Designing a minibinder against a DUF4440 domain-containing protein

The target is a DUF4440 domain-containing protein from Bacillota.

Target sequence: MKDAIQTSKTIWNAMHEENKEALETYIMPNAWFVHMGITADRDEEIAIIMKRGIVYDTINIEKQEVNTVGPVTFVYSKMKLTAIVNGQSVTNPFVVTEAYIEEEGKLRLASMSYTRINY

Starting binder: GLSLRELAKLYLSQYSKKEVKVLLTLYIAFLMNDDDDDEEFYEEIMEELQNDELTEEEIREKGAEFLLELAERSGGSGGAASFLDAIKKSFNLN

The predicted pose of the binder on its target:
């Protein structure tokens, strides 16, 4: 069984490598992703990645903190994301809140919420 | 050849209505800055993204307009060229 930080890194690597099979393996089919107040389900998020609507060119995870609350393990990932969006390469800082549940001995992502850091 | 607007609409045709809303939200999340004079423009896009009554074609029309304006505002003189490059890569246009 992988720990939450390892599962988190596996998912981020899959987003970088555009690995659909890994994303579907480690993300619950009914998981939600939140971006600036808009919610995407798993398949919508994966579709945007696979169609290169956003290209995660560099994922620089600076710090990860783990907090388990009941059946949910949270990973708070502070990072700088360099992404290609609308033809532009931009780097932005985020704290991403990742919620994991254990299902049949495996951690799978149930929710991911992106909070952009405004310095 | 296809105009930039026609290319933008073609690019968005690969996405469902909900996917276009998510895509444009991602673009705003990465392109918007607190010091940006374009804050009203980004607020307009966010307001449009909340309109659940838009048809799929209306979302694509508005989305194409927003993509072109985002490219112009974020890329300066090179924004349209960068946007065109991204579309060509998406469709392997040669």
């Amino acid at each position: 069984m992988k720990d939450a930080i390892q599962t988190s890194k596996t998912i981020w690597n899959a987003m970088h490598e555009e690995n659909k099979e890994a994303l579907e393996t480690y993300i619950m089919p009914n998981a939600w992703f939140v971006h600036m107040g808009i919610t995407a389900d798993r398949d919508e998020e994966i579709a945007i990645i696979m169609k290169r609507g956003i290209v995660y060119d560099t994922i620089n995870i600076e710090k990860q903190e783990v907090n388990t609350v009941g059946p949910v393990t949270f990973v708070y990932s502070k990072m700088k994301l360099t992404a290609i969006v609308n033809g532009q390469s931009v780097t932005n800082p985020f704290v991403v809140t990742e919620a994991y549940i254990e299902e049949e001995g495996k951690l799978r992502l149930a929710s991911m919420s992106y909070t952009r850091i405004n310095y | 050849g296809l105009s930039l607007r026609e290319l933008a609409k073609l690019y968005l045709s690969q996405y469902s209505k909900k996917e276009v809303k998510v895509l444009l939200t991602l673009y705003i999340a990465f392109l918007m800055n607190d010091d940006d004079d374009d804050e009203e423009f980004y607020e307009e896009i966010m307001e449009e993204l909340q309109n659940d009554e838009l048809t799929e074609e209306e979302i694509r029309e508005k989305g194409a307009e927003f993509l072109l304006e985002l490219a112009e505002r974020s890329g300066g003189s090179g924004g349209a060229a960068s946007f065109l490059d991204a579309i060509k890569k998406s469709f392997n246009l040669n």

Every structure and outcome here is predicted by a model, and none is measured in an experiment.

1. We begin by changing the binder's alanine 29 to glutamate and methionine 32 to tryptophan. Both original residues touch target Met36 and hydrogen-bond through their backbones to target Arg116. The variant outperforms the starting design in silico, so both edits stay. Those contacts persist, while Glu29 adds a hydrogen bond to target His35 and reaches target Phe94. Its longer, polar side chain may explain the gain, though Trp32 could contribute.

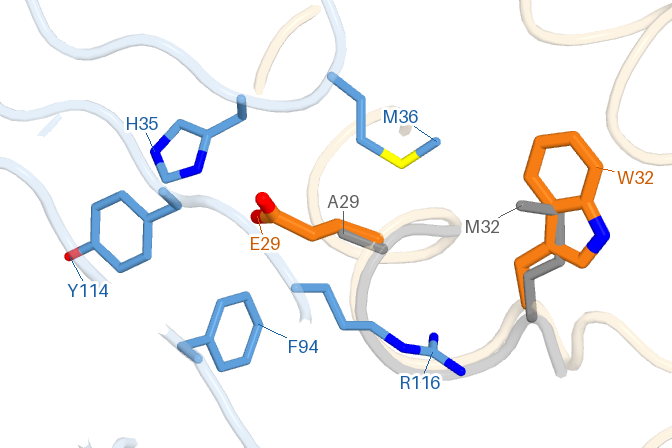
Alanine 29 to glutamate and methionine 32 to tryptophan, with old side chains gray, new ones orange, and target residues, including His35, Met36 and Arg116, blue. The close-ups each come from a single predicted structure, whose polar contacts are dashed; the discussion ignores those that don't recur across predictions.

2. Next come glutamate 19 to aspartate, leucine 26 to isoleucine and tyrosine 27 to arginine. On the target, Glu19 forms a salt bridge with Lys51, Leu26 meets His35, Ile48 and Ile54, and Tyr27 lies against Val85 and Asn86. Predicted affinity decreases sharply, and we drop the edits. Asp19 loses the bridge and sits near target Glu44, while Ile26 loses target Ile48. Repulsion between the acids may help outweigh Arg27's new hydrogen bonds.

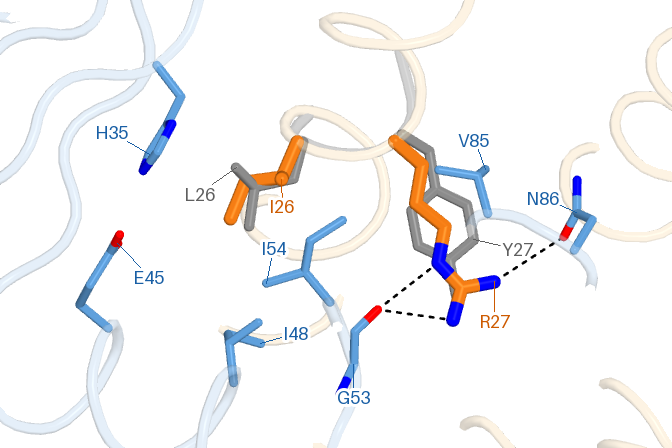
Leucine 26 to isoleucine and tyrosine 27 to arginine, beside target His35, Ile54, Val85 and Asn86.

3. Now we change tyrosine 11 to phenylalanine, leucine 70 to methionine and serine 90 to alanine. The originals only graze target Gly53, Asn86 and Lys51, respectively. This is a better predicted binder and becomes the best design so far. The new residues remain peripheral, but binder Tyr27 gains a hydrogen bond to the backbone of target Gly53, while binder Glu19 loses its salt bridge. The benefit may be indirect, through how the helices settle.

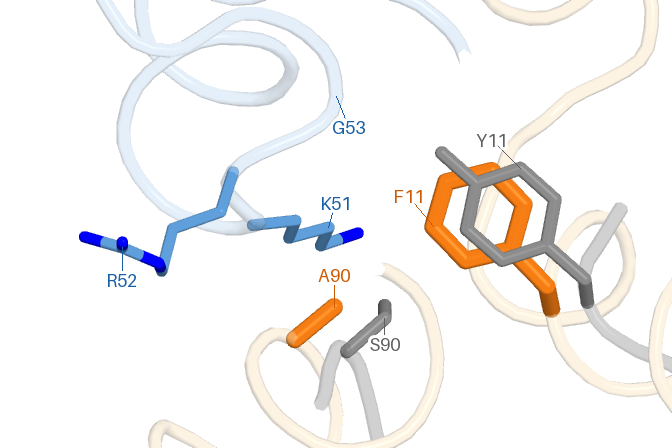
Tyrosine 11 to phenylalanine and serine 90 to alanine, near target Lys51, Arg52 and Gly53.

4. This variant takes tyrosine 15 to phenylalanine, aspartate 34 to proline and phenylalanine 83 to leucine. On the target, Tyr15 touches Ile48 and Lys51 and hydrogen-bonds to Gly53, Phe83 touches Asn86, and Asp34 has no steady partner. Predicted affinity increases, and all three edits carry forward. Phe15 gives up the hydrogen bond, Leu83 keeps its neighbour, Pro34 meets target Asn118, and binder Asn33 hydrogen-bonds to target Arg116. Proline may steady this loop, although its effect is not isolated.

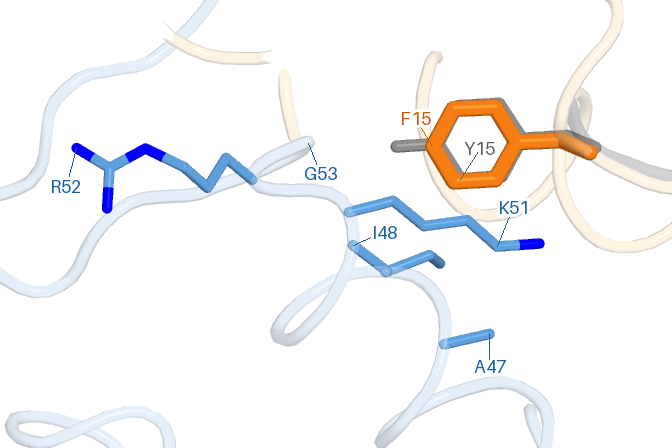
Tyrosine 15 to phenylalanine, beside target Ile48, Lys51 and Gly53.

5. We try leucine 23 to phenylalanine and isoleucine 28 to methionine. Leu23 rests against target Gly53, and Ile28 against target Met36. The variant greatly underperforms the best design so far in silico and is set aside. Phe23 still meets Gly53, but Met28 loses Met36, and binder Lys18 loses its hydrogen bond to target Thr39. The altered shapes may shift the binder's second helix, which carries most of the interface.

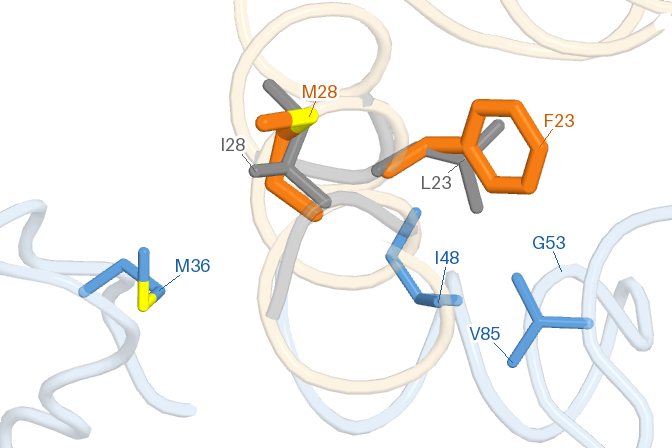
Leucine 23 to phenylalanine and isoleucine 28 to methionine, with target Met36 and Gly53.

6. Consider tyrosine 27 to tryptophan, phenylalanine 30 to tyrosine and leucine 31 to proline. All three originals touch target Val85, and Phe30 also nestles among target Ile54, Leu81, Ala83, Val90 and Phe94. The result is a much poorer predicted binder, which we discard. Tyr30 hydrogen-bonds to the backbone of Leu81 but loses Ile54. A hydroxyl may be costly in this greasy pocket, and proline may distort the helix.

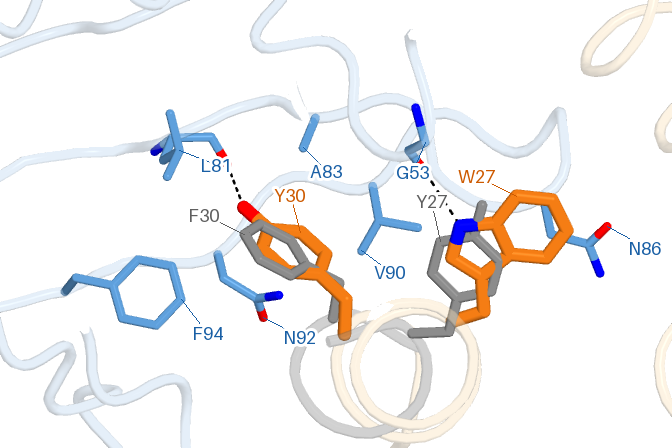
Phenylalanine 30 to tyrosine and tyrosine 27 to tryptophan, with target Gly53, Leu81 and Phe94.

7. Here the edits are leucine 49 to alanine and serine 74 to alanine. Leu49 has no lasting target contact, and Ser74 just brushes target Gln88. Predicted affinity is essentially unchanged, and neither edit is kept. Ala49 and Ala74 only skim target Ile38 and Gln88, respectively, so these side chains probably contribute little.

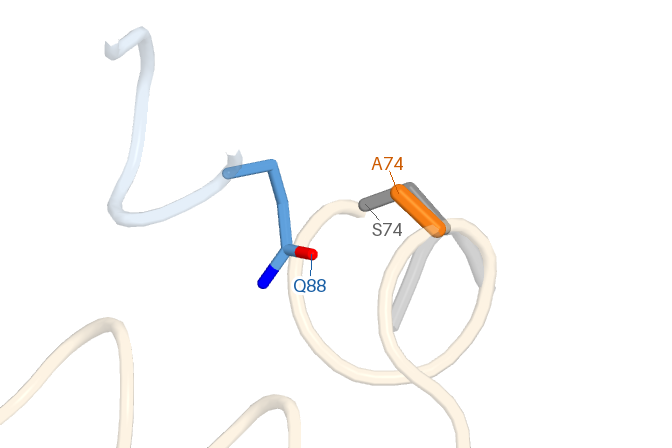
Serine 74 to alanine, beside target Gln88.

8. We turn glutamine 14 to serine and alanine 86 to histidine. Gln14 leans on target Lys51 and makes a backbone hydrogen bond to it, while Ala86 grazes target Gly87. The variant performs about equally in silico, so the best design so far stands. Ser14 keeps only the hydrogen bond, and His86 bonds to the target backbone at Arg52, Asn86 and Gly87. Gains and losses may cancel, or the new bonds may merely replace bonds to water.

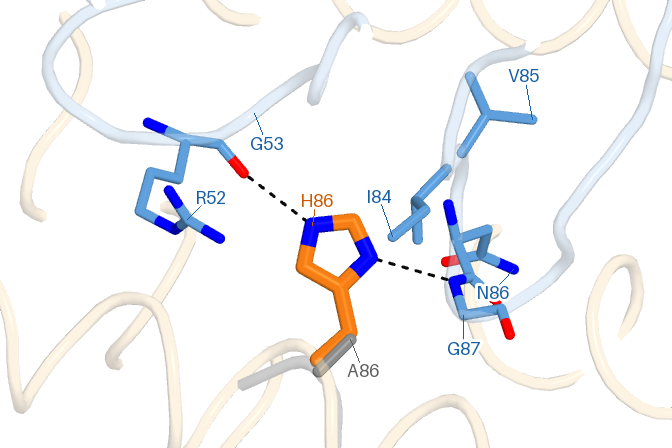
Alanine 86 to histidine, with target Arg52, Asn86 and Gly87.

9. Next are isoleucine 28 to valine, leucine 83 to threonine and asparagine 94 to glutamine. Ile28 touches target Met36, Leu83 touches target Asn86, and Asn94 has no steady partner. Predicted affinity decreases, and the edits are dropped. Val28 and Thr83 hardly reach those neighbours, and Gln94 stays unengaged. The shorter side chains at 28 and 83 probably leave a looser fit.

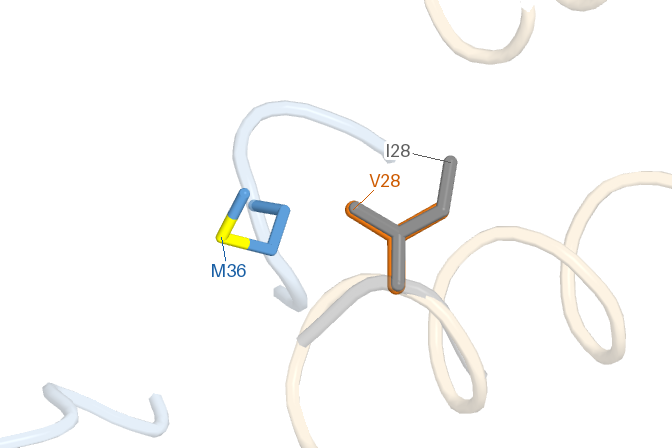
Isoleucine 28 to valine, beside target Met36.

10. This variant combines leucine 23 to phenylalanine, phenylalanine 30 to methionine and proline 34 to glycine. The originals contact the target's Gly53, hydrophobic pocket and Asn118, respectively. It is a far poorer predicted binder and is not kept. Phe23 adds target Ile48, but Met30 loses target Ile54 and Leu81, and Gly34 lets go of Asn118. An underfilled pocket and a floppier loop are plausible causes, though Phe23, shared with variant 5, is also suspect.

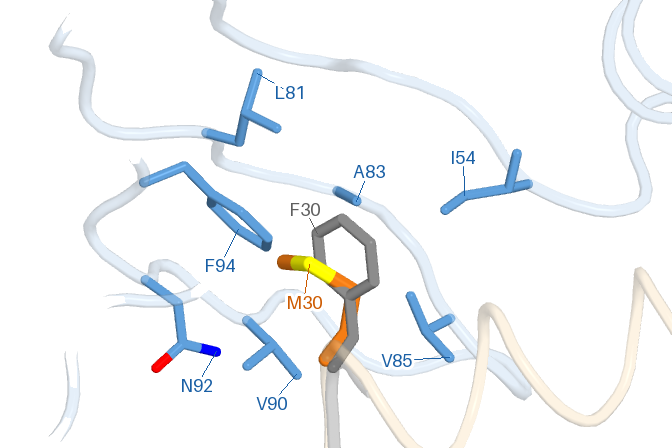
Phenylalanine 30 to methionine, among target Ile54, Leu81, Val85 and Phe94.

11. Now take tryptophan 32 to glycine, serine 82 to alanine and leucine 93 to glutamine. Trp32 bonds through its backbone to target Arg116, Ser82 touches target Gly87, and Leu93 has no stable contact. Predicted affinity holds about level, and we adopt none of them. Gly32 and Ala82 preserve those contacts, while Gln93 reaches target Arg52. Position 32 seems to work through its backbone, which points toward Glu29 as the useful edit in variant 1.

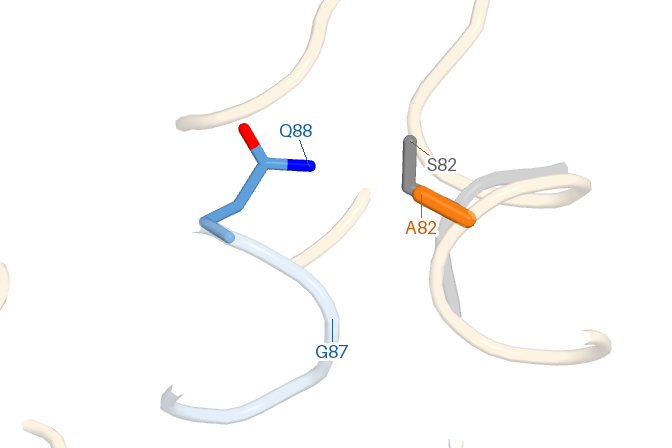
Serine 82 to alanine, near target Gly87 and Gln88.

12. We change lysine 18 to asparagine, lysine 21 to valine and leucine 31 to glutamate. On the target, Lys18 touches Ile38, hydrogen-bonds to Thr39 and forms a salt bridge with Glu44, Lys21 brushes Ile38, and Leu31 meets Val85. In silico the variant underperforms by a wide margin and is discarded. Val21 settles against Ile38, but Asn18 trades the bridge for a hydrogen bond, and Glu31 leaves Val85. Losing both a charge pair and a hydrophobic contact is the likely cost.

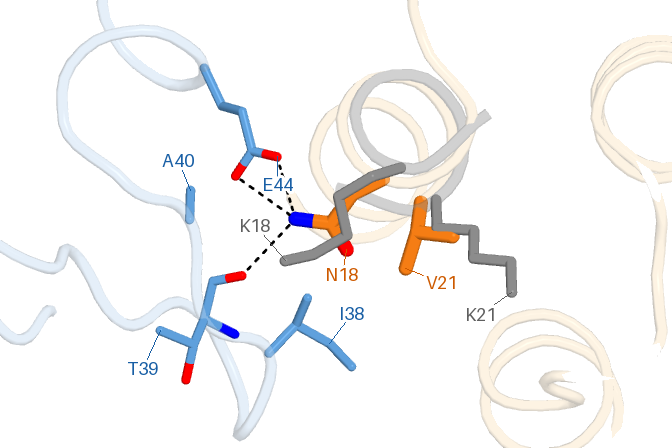
Lysine 18 to asparagine and lysine 21 to valine, with target Ile38, Thr39 and Glu44.

13. Here we have glutamine 14 to histidine, leucine 31 to isoleucine and methionine 70 to histidine. The originals touch target Lys51, Val85 and, faintly, Asn86. Predicted affinity decreases steeply, so the edits go. The new residues keep those partners, and His70 even hydrogen-bonds to Asn86, so their contacts do not explain the result. Binder Lys18 and Val22 lose target Ile38, and binder Phe30 loses target Val90, perhaps reflecting a shifted helix.

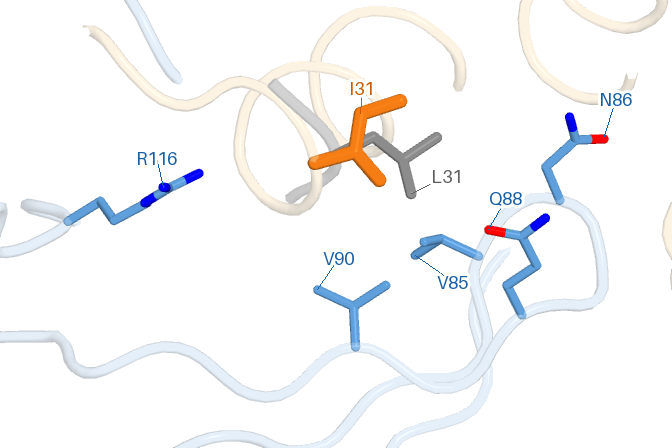
Leucine 31 to isoleucine, near target Val85, Asn86 and Val90.

14. We pair serine 74 to alanine with asparagine 94 to glutamine. Ser74 lightly touches target Gln88, and Asn94 has no regular contact. This is a comparable predicted binder, and the best design so far stays. Ala74 sits more snugly against Gln88, while Gln94 remains free, suggesting that neither position matters much.

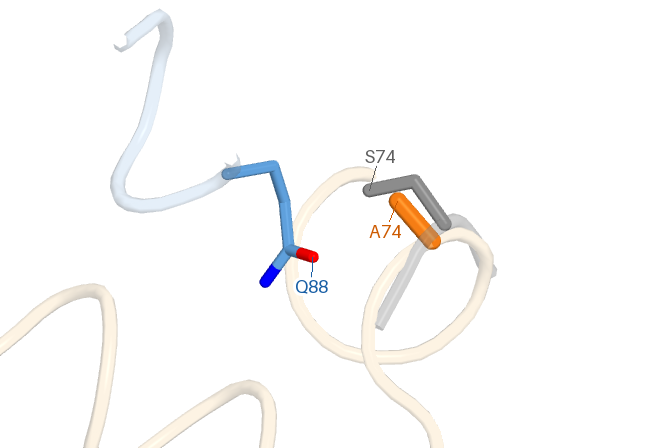
Serine 74 to alanine, with target Gln88.

15. Consider valine 22 to isoleucine, leucine 23 to arginine and leucine 26 to phenylalanine. On the target, Val22 meets Ile38, Ala40 and Ile48, Leu23 meets Gly53, and Leu26 meets His35 and Ile54. The variant underperforms heavily in silico and is dropped. Phe26 adds Ile48, but Ile22 loses Ile38, Arg23 makes only glancing contacts, and binder Phe15 comes away from target Ile48 and Lys51. The added bulk probably crowds this closely fitted face.

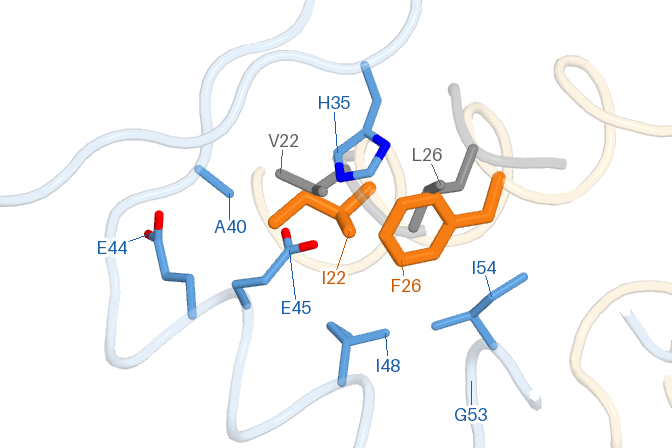
Leucine 26 to phenylalanine and valine 22 to isoleucine, with target His35, Ala40, Ile48 and Ile54.

16. We try leucine 26 to isoleucine, glutamate 29 to aspartate and leucine 93 to glutamine. Leu26 touches target His35 and Ile54, Glu29 hydrogen-bonds to His35, and Leu93 has no steady partner. Predicted affinity stays about the same, and the edits are not kept. On the target, Ile26 swaps Ile54 for Ile48, Asp29 loses His35 but retains Met36, Phe94 and Arg116, and Gln93 meets Arg52. The His35 bond thus looks dispensable, and the loss in variant 2 more likely comes from Asp19 or Arg27.

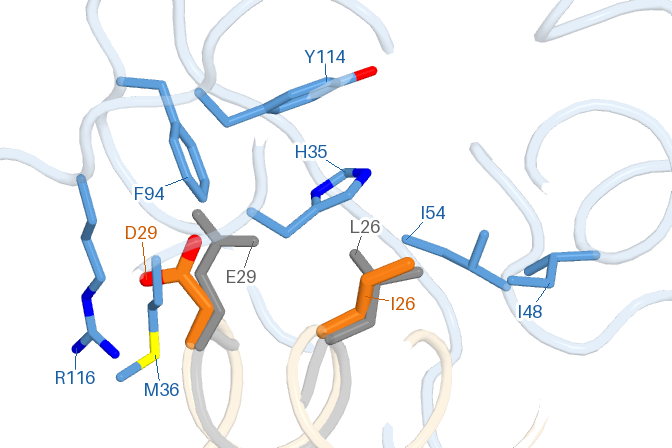
Glutamate 29 to aspartate and leucine 26 to isoleucine, with target His35, Met36, Ile48 and Phe94.

The overall best is variant 4, which also carries the edits of variants 1 and 3. It is a far better predicted binder than the starting design, and its interface is modelled with confidence.

Final binder: GLSLRELAKLFLSQFSKKEVKVLLTLYIEFLWNPDDDDEEFYEEIMEELQNDELTEEEIREKGAEFLLEMAERSGGSGGAASLLDAIKKAFNLN

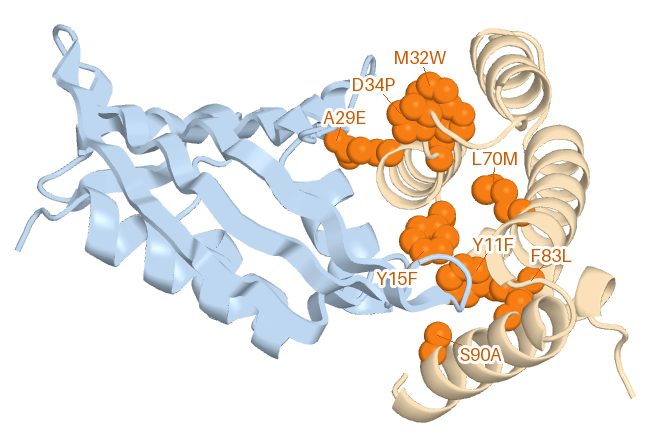
The final complex, with the target pale blue, the binder pale orange, and side chains that differ from the start as orange spheres.

So what does this target want? The predictions favor a closely fitted, mostly hydrophobic second helix. The binder's Phe30 fills the pocket around target Leu81 and Phe94, its Tyr27 and Leu31 cover target Val85, and modest aliphatic side chains suit positions 22, 23, 26 and 28. Around that core, they favor lysine at 18 opposite target Glu44, an acidic residue at 29 reaching target Phe94, phenylalanine at 15, proline at 34, and backbone hydrogen bonds from 29 and 32 to target Arg116. Binder positions 32, 49, 74, 82, 86, 93 and 94 appear tolerant of the side chains tried.

Because the edits come in groups, the cautions are inferences. The predictions disfavor extra bulk around binder positions 22 to 26, a polar or flexible replacement for Phe30, replacing Leu31, shortening 28 and 83, removing the charge at 18, and placing negative charge close to target Glu44. Extra hydrogen bonds alone do not reliably raise predicted affinity, and the fit of the helix seems to come first.